# Substitutions in a minibinder against an LTXXQ motif family protein

The target was an LTXXQ motif family protein from Telmatospirillum, possibly a single domain of it.

Target sequence: MSIRKTFLLTAFPLLWATMACAQGVPPSPPPAGQPPAPTSEMRHSEEDPVARHKNFCDEHHAHEIARLAYLEAKLDLTEKQRAAWNKWRQVQIDNAGKEQADCLSNVPTRETKPTALEREAQMEKGLAVKLQNLQSSRPALEALYEVLTPAQRTVFDRPPHGDHFAPPHGVPFGQPGPLPPQP

Starting binder: GLDFDEIEDELDDENKEDFLEAYFMFTLRFGDGFFSDDKLKYGLADYLRYNFGKEASDAFAAAAERVRR

In silico complex, binder last:
Amino acid sequence: MSIRKTFLLTAFPLLWATMACAQGVPPSPPPAGQPPAPTSEMRHSEEDPVARHKNFCDEHHAHEIARLAYLEAKLDLTEKQRAAWNKWRQVQIDNAGKEQADCLSNVPTRETKPTALEREAQMEKGLAVKLQNLQSSRPALEALYEVLTPAQRTVFDRPPHGDHFAPPHGVPFGQPGPLPPQP
Amino acid sequence: GLDFDEIEDELDDENKEDFLEAYFMFTLRFGDGFFSDDKLKYGLADYLRYNFGKEASDAFAAAAERVRR
């Protein structure tokens, strides 16, 4: 019962919509049922799966980079902490670039359901990418965490805004969208 | 935001299973990088298409559209 809801909510940890940067949302994506229907060219672009997919990959990457800057500002790092931060940050940037390239290569054109062999390979690939990013980050993360103060660790453990690092409903990280506490 | 419980309820058993696996894997990979329902909807539809094929993706998109109304 709650396991399914928990799965849905844990299926993402990581980044959060910093769409709460209110001034930074000039192309307000219209809400569902939006007042201004896109023009035919805009609708055509949104219905072009290749273009839509490229936009998603690029937007996610931009958001990943922006999250690092936001976290840096919230941590209020001292000069002595900067070297460890810079190493960890660079690993995150490198991983975000690899994720973007993989995202772009996964063009959404499949017609029929995968075979069992294909499905297992797809799952293995997705898990391996996530695992590799965690493993490559781990030494720099440990070094950074060691030099943070307890107050900074509190911020780092639960970065505000756009990152739902805390797992929703007590399972591993992965809440889609920024649904921390519901208002 | 998108109500994933309602979307799940709009899917038949096979498409529901594909949706749940895709949702878990998609958010594990991309985290909470989604800030709008449109990005989440289109990104998940693309992920479903790439990994599970057209039927699974179309079923999700149609279910999501029904729930938005």

All structures and binding effects described here were predicted by computer, not measured.

Trial 1. T27D, D32G and F34P were made together in the starting binder, the first template. T27 had no steady target contact, loop residue D32 grazed target F165, and F34 packed on target F56. This binder was predicted to bind about as strongly as the template, which was kept. In a shifted pose, D27 packed on target F165 and P34 on target H63, so new contacts may have offset lost ones.

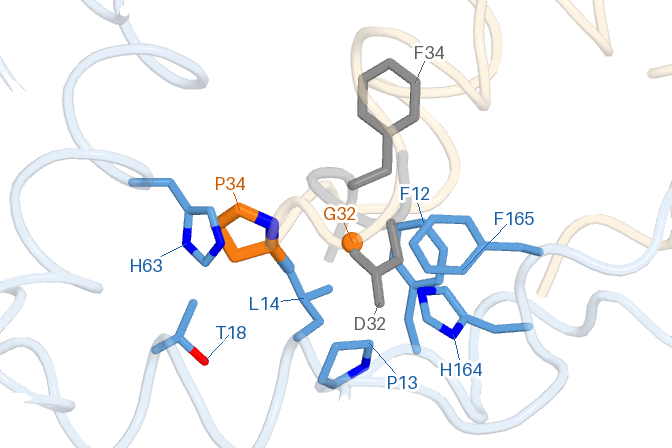
D32G and F34P with target H63, H164 and F165, showing old side chains in gray, new ones in orange and target residues in blue. The close-ups each come from a single predicted structure, whose polar contacts are dashed; only those that persist from model to model count as bonds in the text.

Trial 2. E14R, E21D, F26E and R49K came next. In helix 2, E14 and E21 formed salt bridges with target K113 and R119, respectively, and F26 packed on target F56. In helix 3, R49 lay along the target's P108–E111 loop. The binder bearing these substitutions was predicted to engage the target far less tightly than the template. No reliable pose emerged. Reversing a charge beside K113 and replacing an aromatic contact with a carboxylate were both plausible causes, but neither was tested alone.

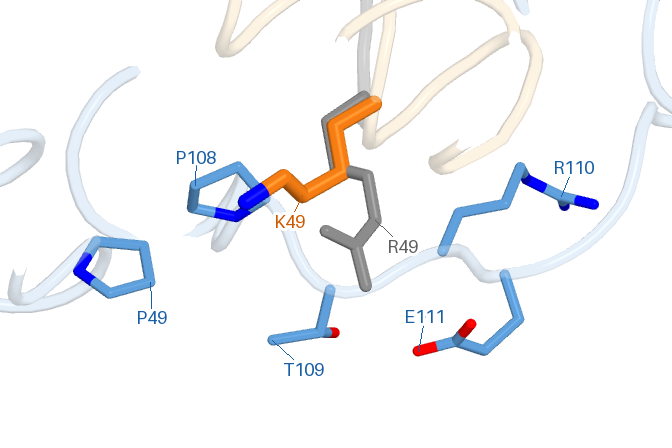
R49K with target P108 through E111, the variant overlaid on the template's pose.

Trial 3. G33W put a large ring on a loop residue that had only brushed target H63. With it in place, predicted binding stayed about level, and the template was unchanged. The pose shifted and W33 skimmed target P160, H161, D163 and H164, apparently finding room but no pocket to fill.

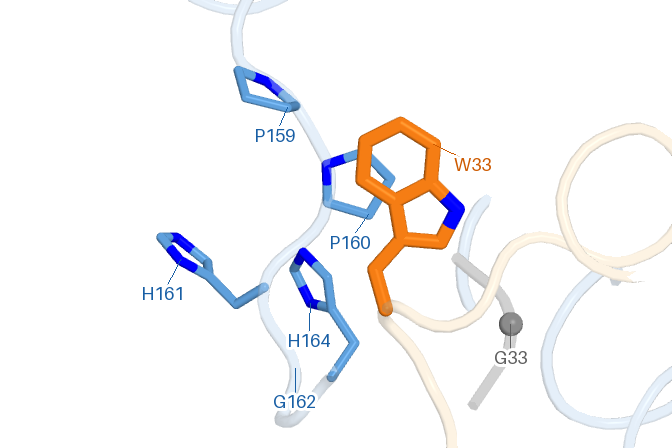
G33W with target P160, H161 and H164, the old binder overlaid on the new pose.

Trial 4. F30I, F35W, Y50L and K54R were combined. F30 packed on target F56, H60 and C103, whereas F35 had no steady contact. Y50 hydrogen-bonded to target N106, and K54 paired backbone to backbone with target R110 and E111. Should the binder carry all four, its affinity was expected to fall sharply, and they were dropped. The model could not place the variant with confidence. Losing the F30 ring or the Y50 hydroxyl may have mattered, although the blame could not be divided.

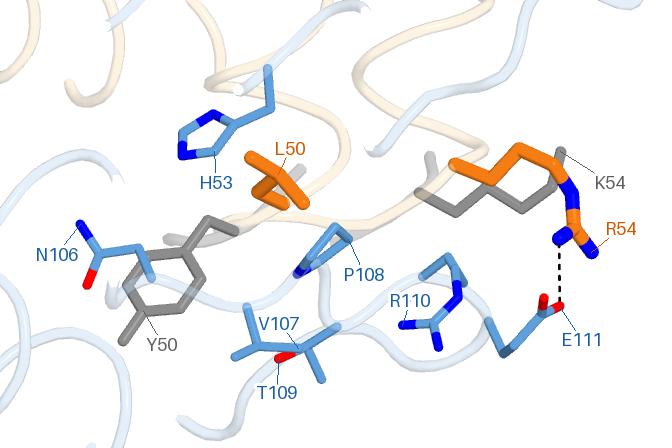
Y50L and K54R with target N106, R110 and E111.

Trial 5. Y23I, F26Y, L28A and N51D altered binder residues that packed on target L8, F56, K130 and Q122, respectively. The variant was compared with the template, and its predicted binding was judged far worse. With no trustworthy pose, I could only suspect the combined cost of trimming nonpolar side chains and adding a hydroxyl and a charge at packing sites.

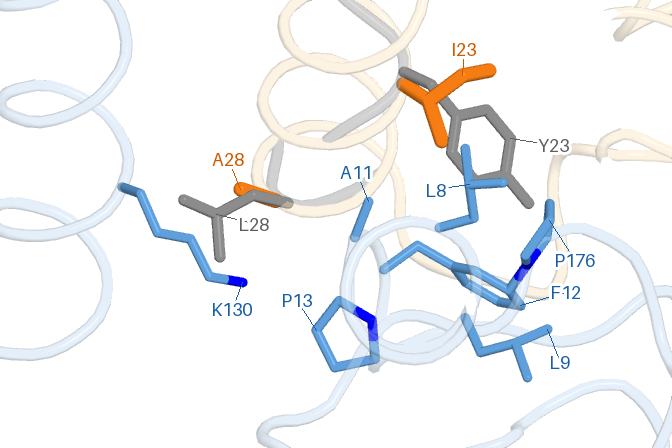
Y23I and L28A with target L8, F12 and K130, the variant overlaid on the template's pose.

Trial 6. R49Q replaced an arginine that packed on target P108, T109 and R110, hydrogen-bonded to the R110 backbone and formed a salt bridge with E111. Next to the template, this variant was predicted to bind better, and it became the new template. Q49 kept the P108 packing and the backbone hydrogen bond, while the pose shifted and binder F52 gained packing on target P114. The salt bridge was evidently dispensable. A shorter, neutral amide may have sat more comfortably against this loop, which carries both charges.

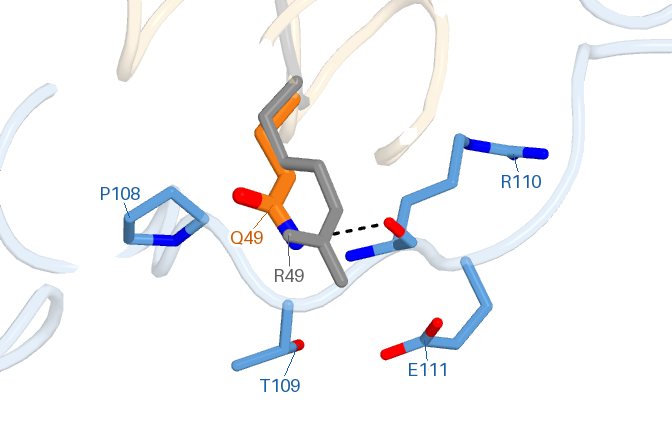
R49Q with target P108, T109, R110 and E111.

Trial 7. R29K changed a helix 2 arginine that formed salt bridges with target E99 and D102 and packed on target G126. This binder was computed to bind more weakly than the template, so R29 stayed. Lysine kept the salt bridges but lost G126, and in the shifted pose binder F52 left target P114 and N51 lost its backbone hydrogen bond to target Q122. In this background, the broader guanidinium group may have helped seat the binder.

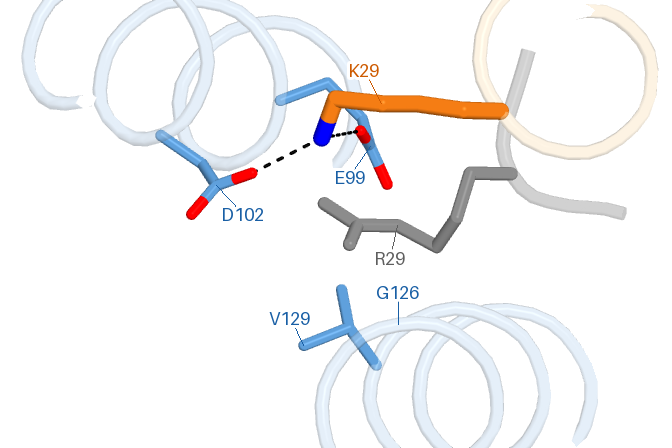
R29K with target E99, D102 and G126.

Trial 8. D32G, Y47F and N51Y were introduced together. Neither D32 nor Y47 had a steady target contact, while N51, in helix 3, packed on target Q122 and hydrogen-bonded to it through the backbone. The binder bearing them was predicted to engage the target more tightly than the template, and all three were carried forward. Y51 kept the same interactions, G32 grazed target F165, and F47 still made no steady contact. The pose shifted, bringing binder D5 into hydrogen bonds with target H169. The gain may therefore have been indirect, and no single substitution could be credited.

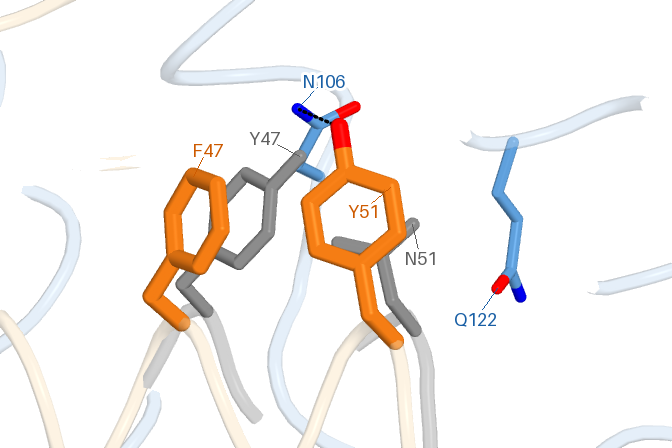
N51Y and Y47F with target N106 and Q122.

Trial 9. F34P was tried alone, at a point when F34 packed on target H63. With it in place, predicted binding fell, and F34 was retained. P34 had no steady contact, and the shifted binder lost the hydrogen bonds from D5 to target H169 and the packing of L40 on target F165. Proline had reached H63 in trial 1, so its cost probably depended on the surrounding sequence and pose.

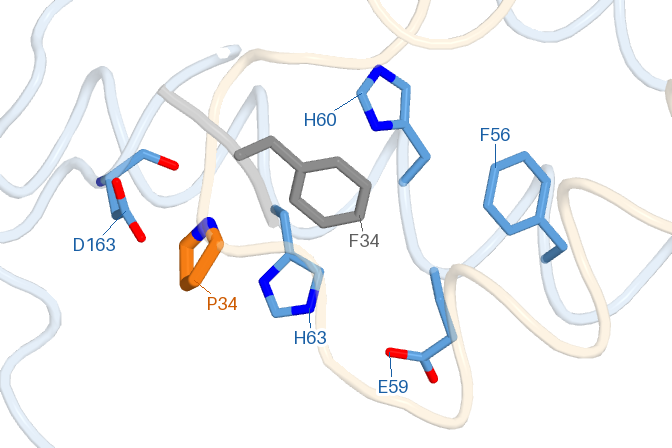
F34P with target F56, H60 and H63.

Trial 10. Q49E exchanged an amide for a carboxylate where the binder packed on target P108 and hydrogen-bonded to the backbone of target R110. The expectation was that affinity would drop steeply should the binder carry it, so Q49 stayed. No dependable pose was found. Glutamate is nearly the same shape as glutamine, which pointed to chemistry: its side chain cannot donate a hydrogen bond to a backbone carbonyl, and target E111 may have repelled it.

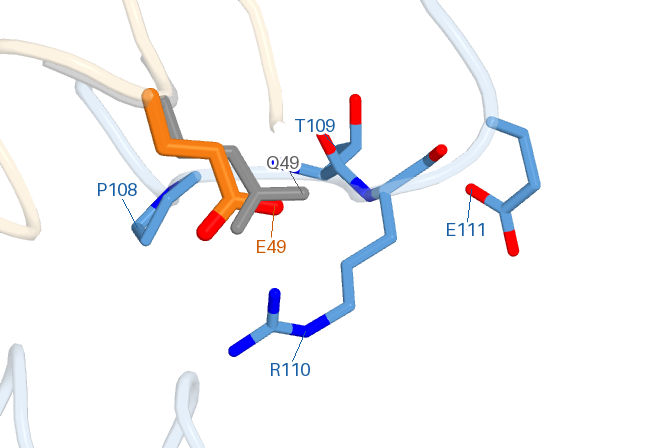
Q49E with target P108, R110 and E111.

Trial 11. G33T returned to the loop glycine, which had no steady target contact in this template. The variant's predicted binding was judged about equivalent, and it was not adopted. T33 hydrogen-bonded to target H60 and packed on H63, but binder F34 lost H63 and binder F24 lost target M123. This looked like an even trade, and with trial 3 it suggested a tolerant position.

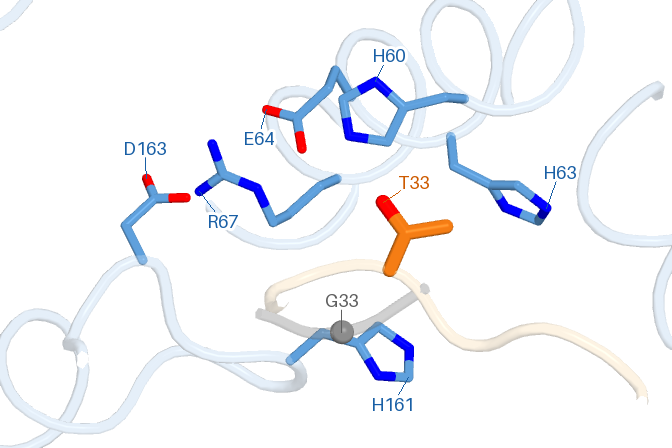
G33T with target H60, H63 and E64.

Trial 12. R29Y put an aromatic ring in place of the arginine paired with target E99 and D102. Next to the template, this variant was predicted to bind far worse, and it was discarded. Y29 hydrogen-bonded to D102 and packed on D102 and G126, but the salt bridges were gone and the pose moved. Since lysine had cost less, positive charge seemed to be the main need at this acidic patch.

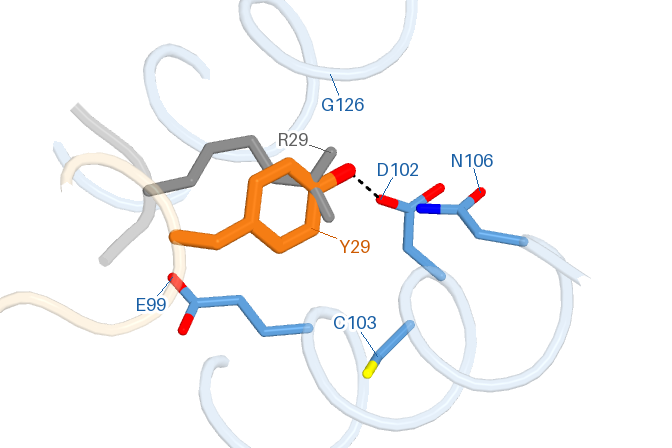
R29Y with target E99, D102 and G126.

Trial 13. E8L, Q49L, Y50K and Y51N were made at once. E8, in helix 1, hydrogen-bonded to the backbone of target G170. In helix 3, Q49 held target P108 and R110, Y50 held N106 and V107, and Y51 lay on Q122. This binder was predicted to bind far more weakly than the template, which remained in place. Its pose was uncertain. Asparagine at 51 had been workable earlier, so I suspected the loss of the Q49 amide and the Y50 ring, without being able to isolate either.

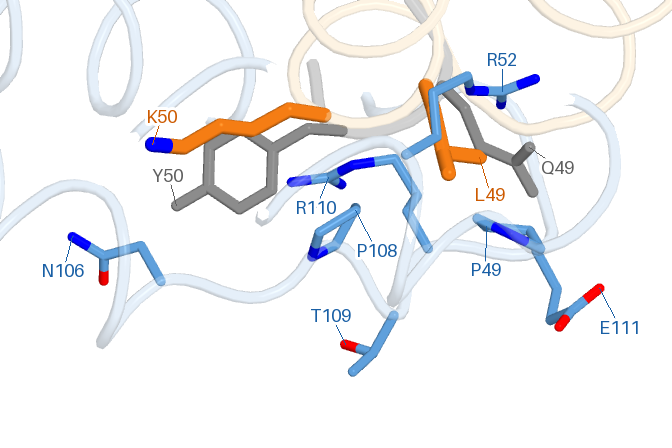
Y50K and Q49L with target N106, P108 and R110.

Trial 14. F19Q, L40R and F52A replaced three hydrophobic binder residues. F19 packed on target P168, L40 on F165, and F52 on P114 and R119. The binder bearing these substitutions was modelled as engaging the target far less tightly than the template, and it was set aside. It had no convincing pose. Removing so much nonpolar surface could have weakened the interface, the binder's own core, or both.

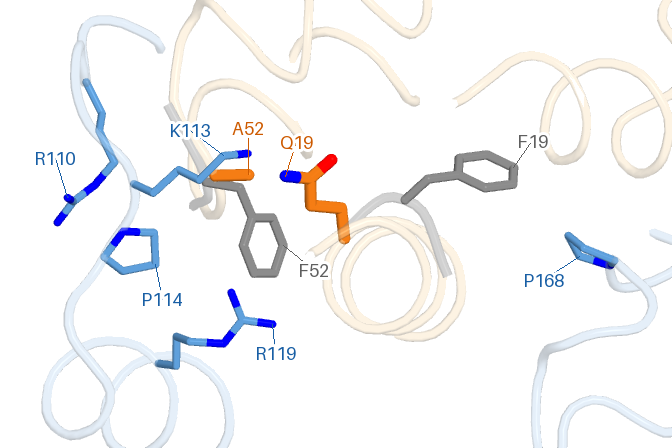
F52A and F19Q with target P114, R119 and P168, the variant overlaid on the template's pose.

Trial 15. E8R, L20D, R29K and F52M were combined. E8 hydrogen-bonded to the backbone of target G170, and L20 packed on target P168, G170 and V171. R29 paired with target E99 and D102, and F52 packed on target P114 and R119. With these in place, predicted binding rose, and the variant became the template. R8 and D20 had no steady target contact, K29 paired only with D102, and M52 kept P114. In the shifted pose, binder E14 gained a salt bridge with target K113. The contacts, mostly losses, did not explain the improvement. R29K alone had been unfavorable, so its companions or the changed background presumably compensated.

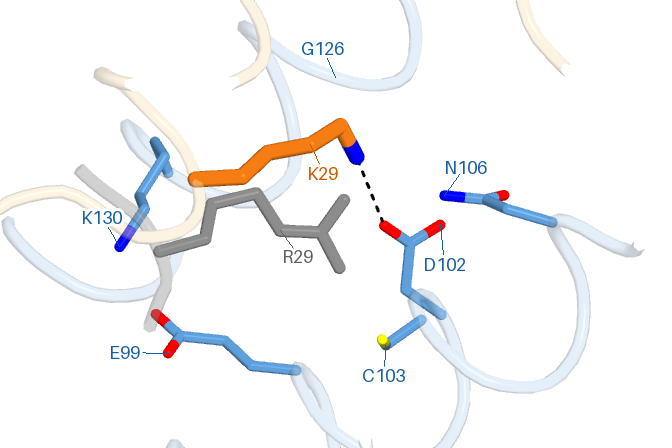
R29K with target E99, D102 and G126.

The best design came from trial 15 and carried E8R, L20D, R29K, D32G, Y47F, R49Q, N51Y and F52M. It had a confidently modelled interface and was predicted to bind far better than the starting binder.

Final binder: GLDFDEIRDELDDENKEDFDEAYFMFTLKFGGGFFSDDKLKYGLADFLQYYMGKEASDAFAAAAERVRR

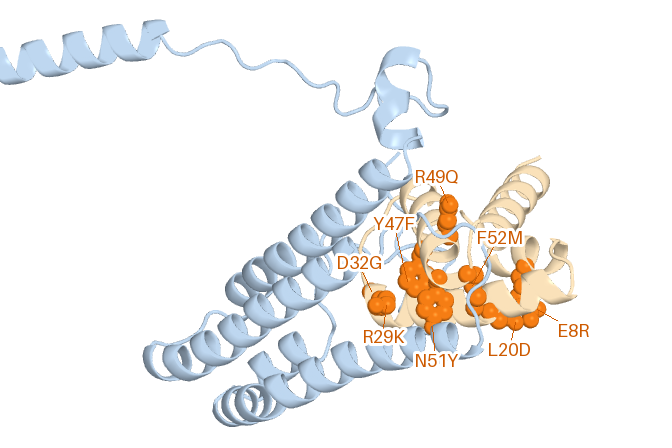
The final complex, with the target in pale blue, the binder in pale orange and side chains that differ from the start as orange spheres.

The predictions favored an interface carried by binder helices 2 and 3 and the loop between them. The clearest preferences, from single substitutions, were a neutral amide at 49 against target P108 and R110, a positive side chain at 29 facing target D102, and phenylalanine over proline at 34 beside target H63. Position 33 tolerated change without benefit.

Other preferences rested on the final model and on grouped substitutions. Acidic binder residues at 14, 18, 21 and 46 met target K113, R119 and R52, and binder K39 met target E59. Binder F26, F30 and F35 covered the patch around target F56 and H60, while M25 and L28 lay along target M123 to K130. Binder Y50 hydrogen-bonded to target N106, Y51 lay on Q122, a sizeable nonpolar residue at 52 covered P114, and the backbone at 54 paired with R110 and E111. The predictions argued against a carboxylate at 49, losing the charge at 29, and stripping several aromatic or hydrophobic contacts at once.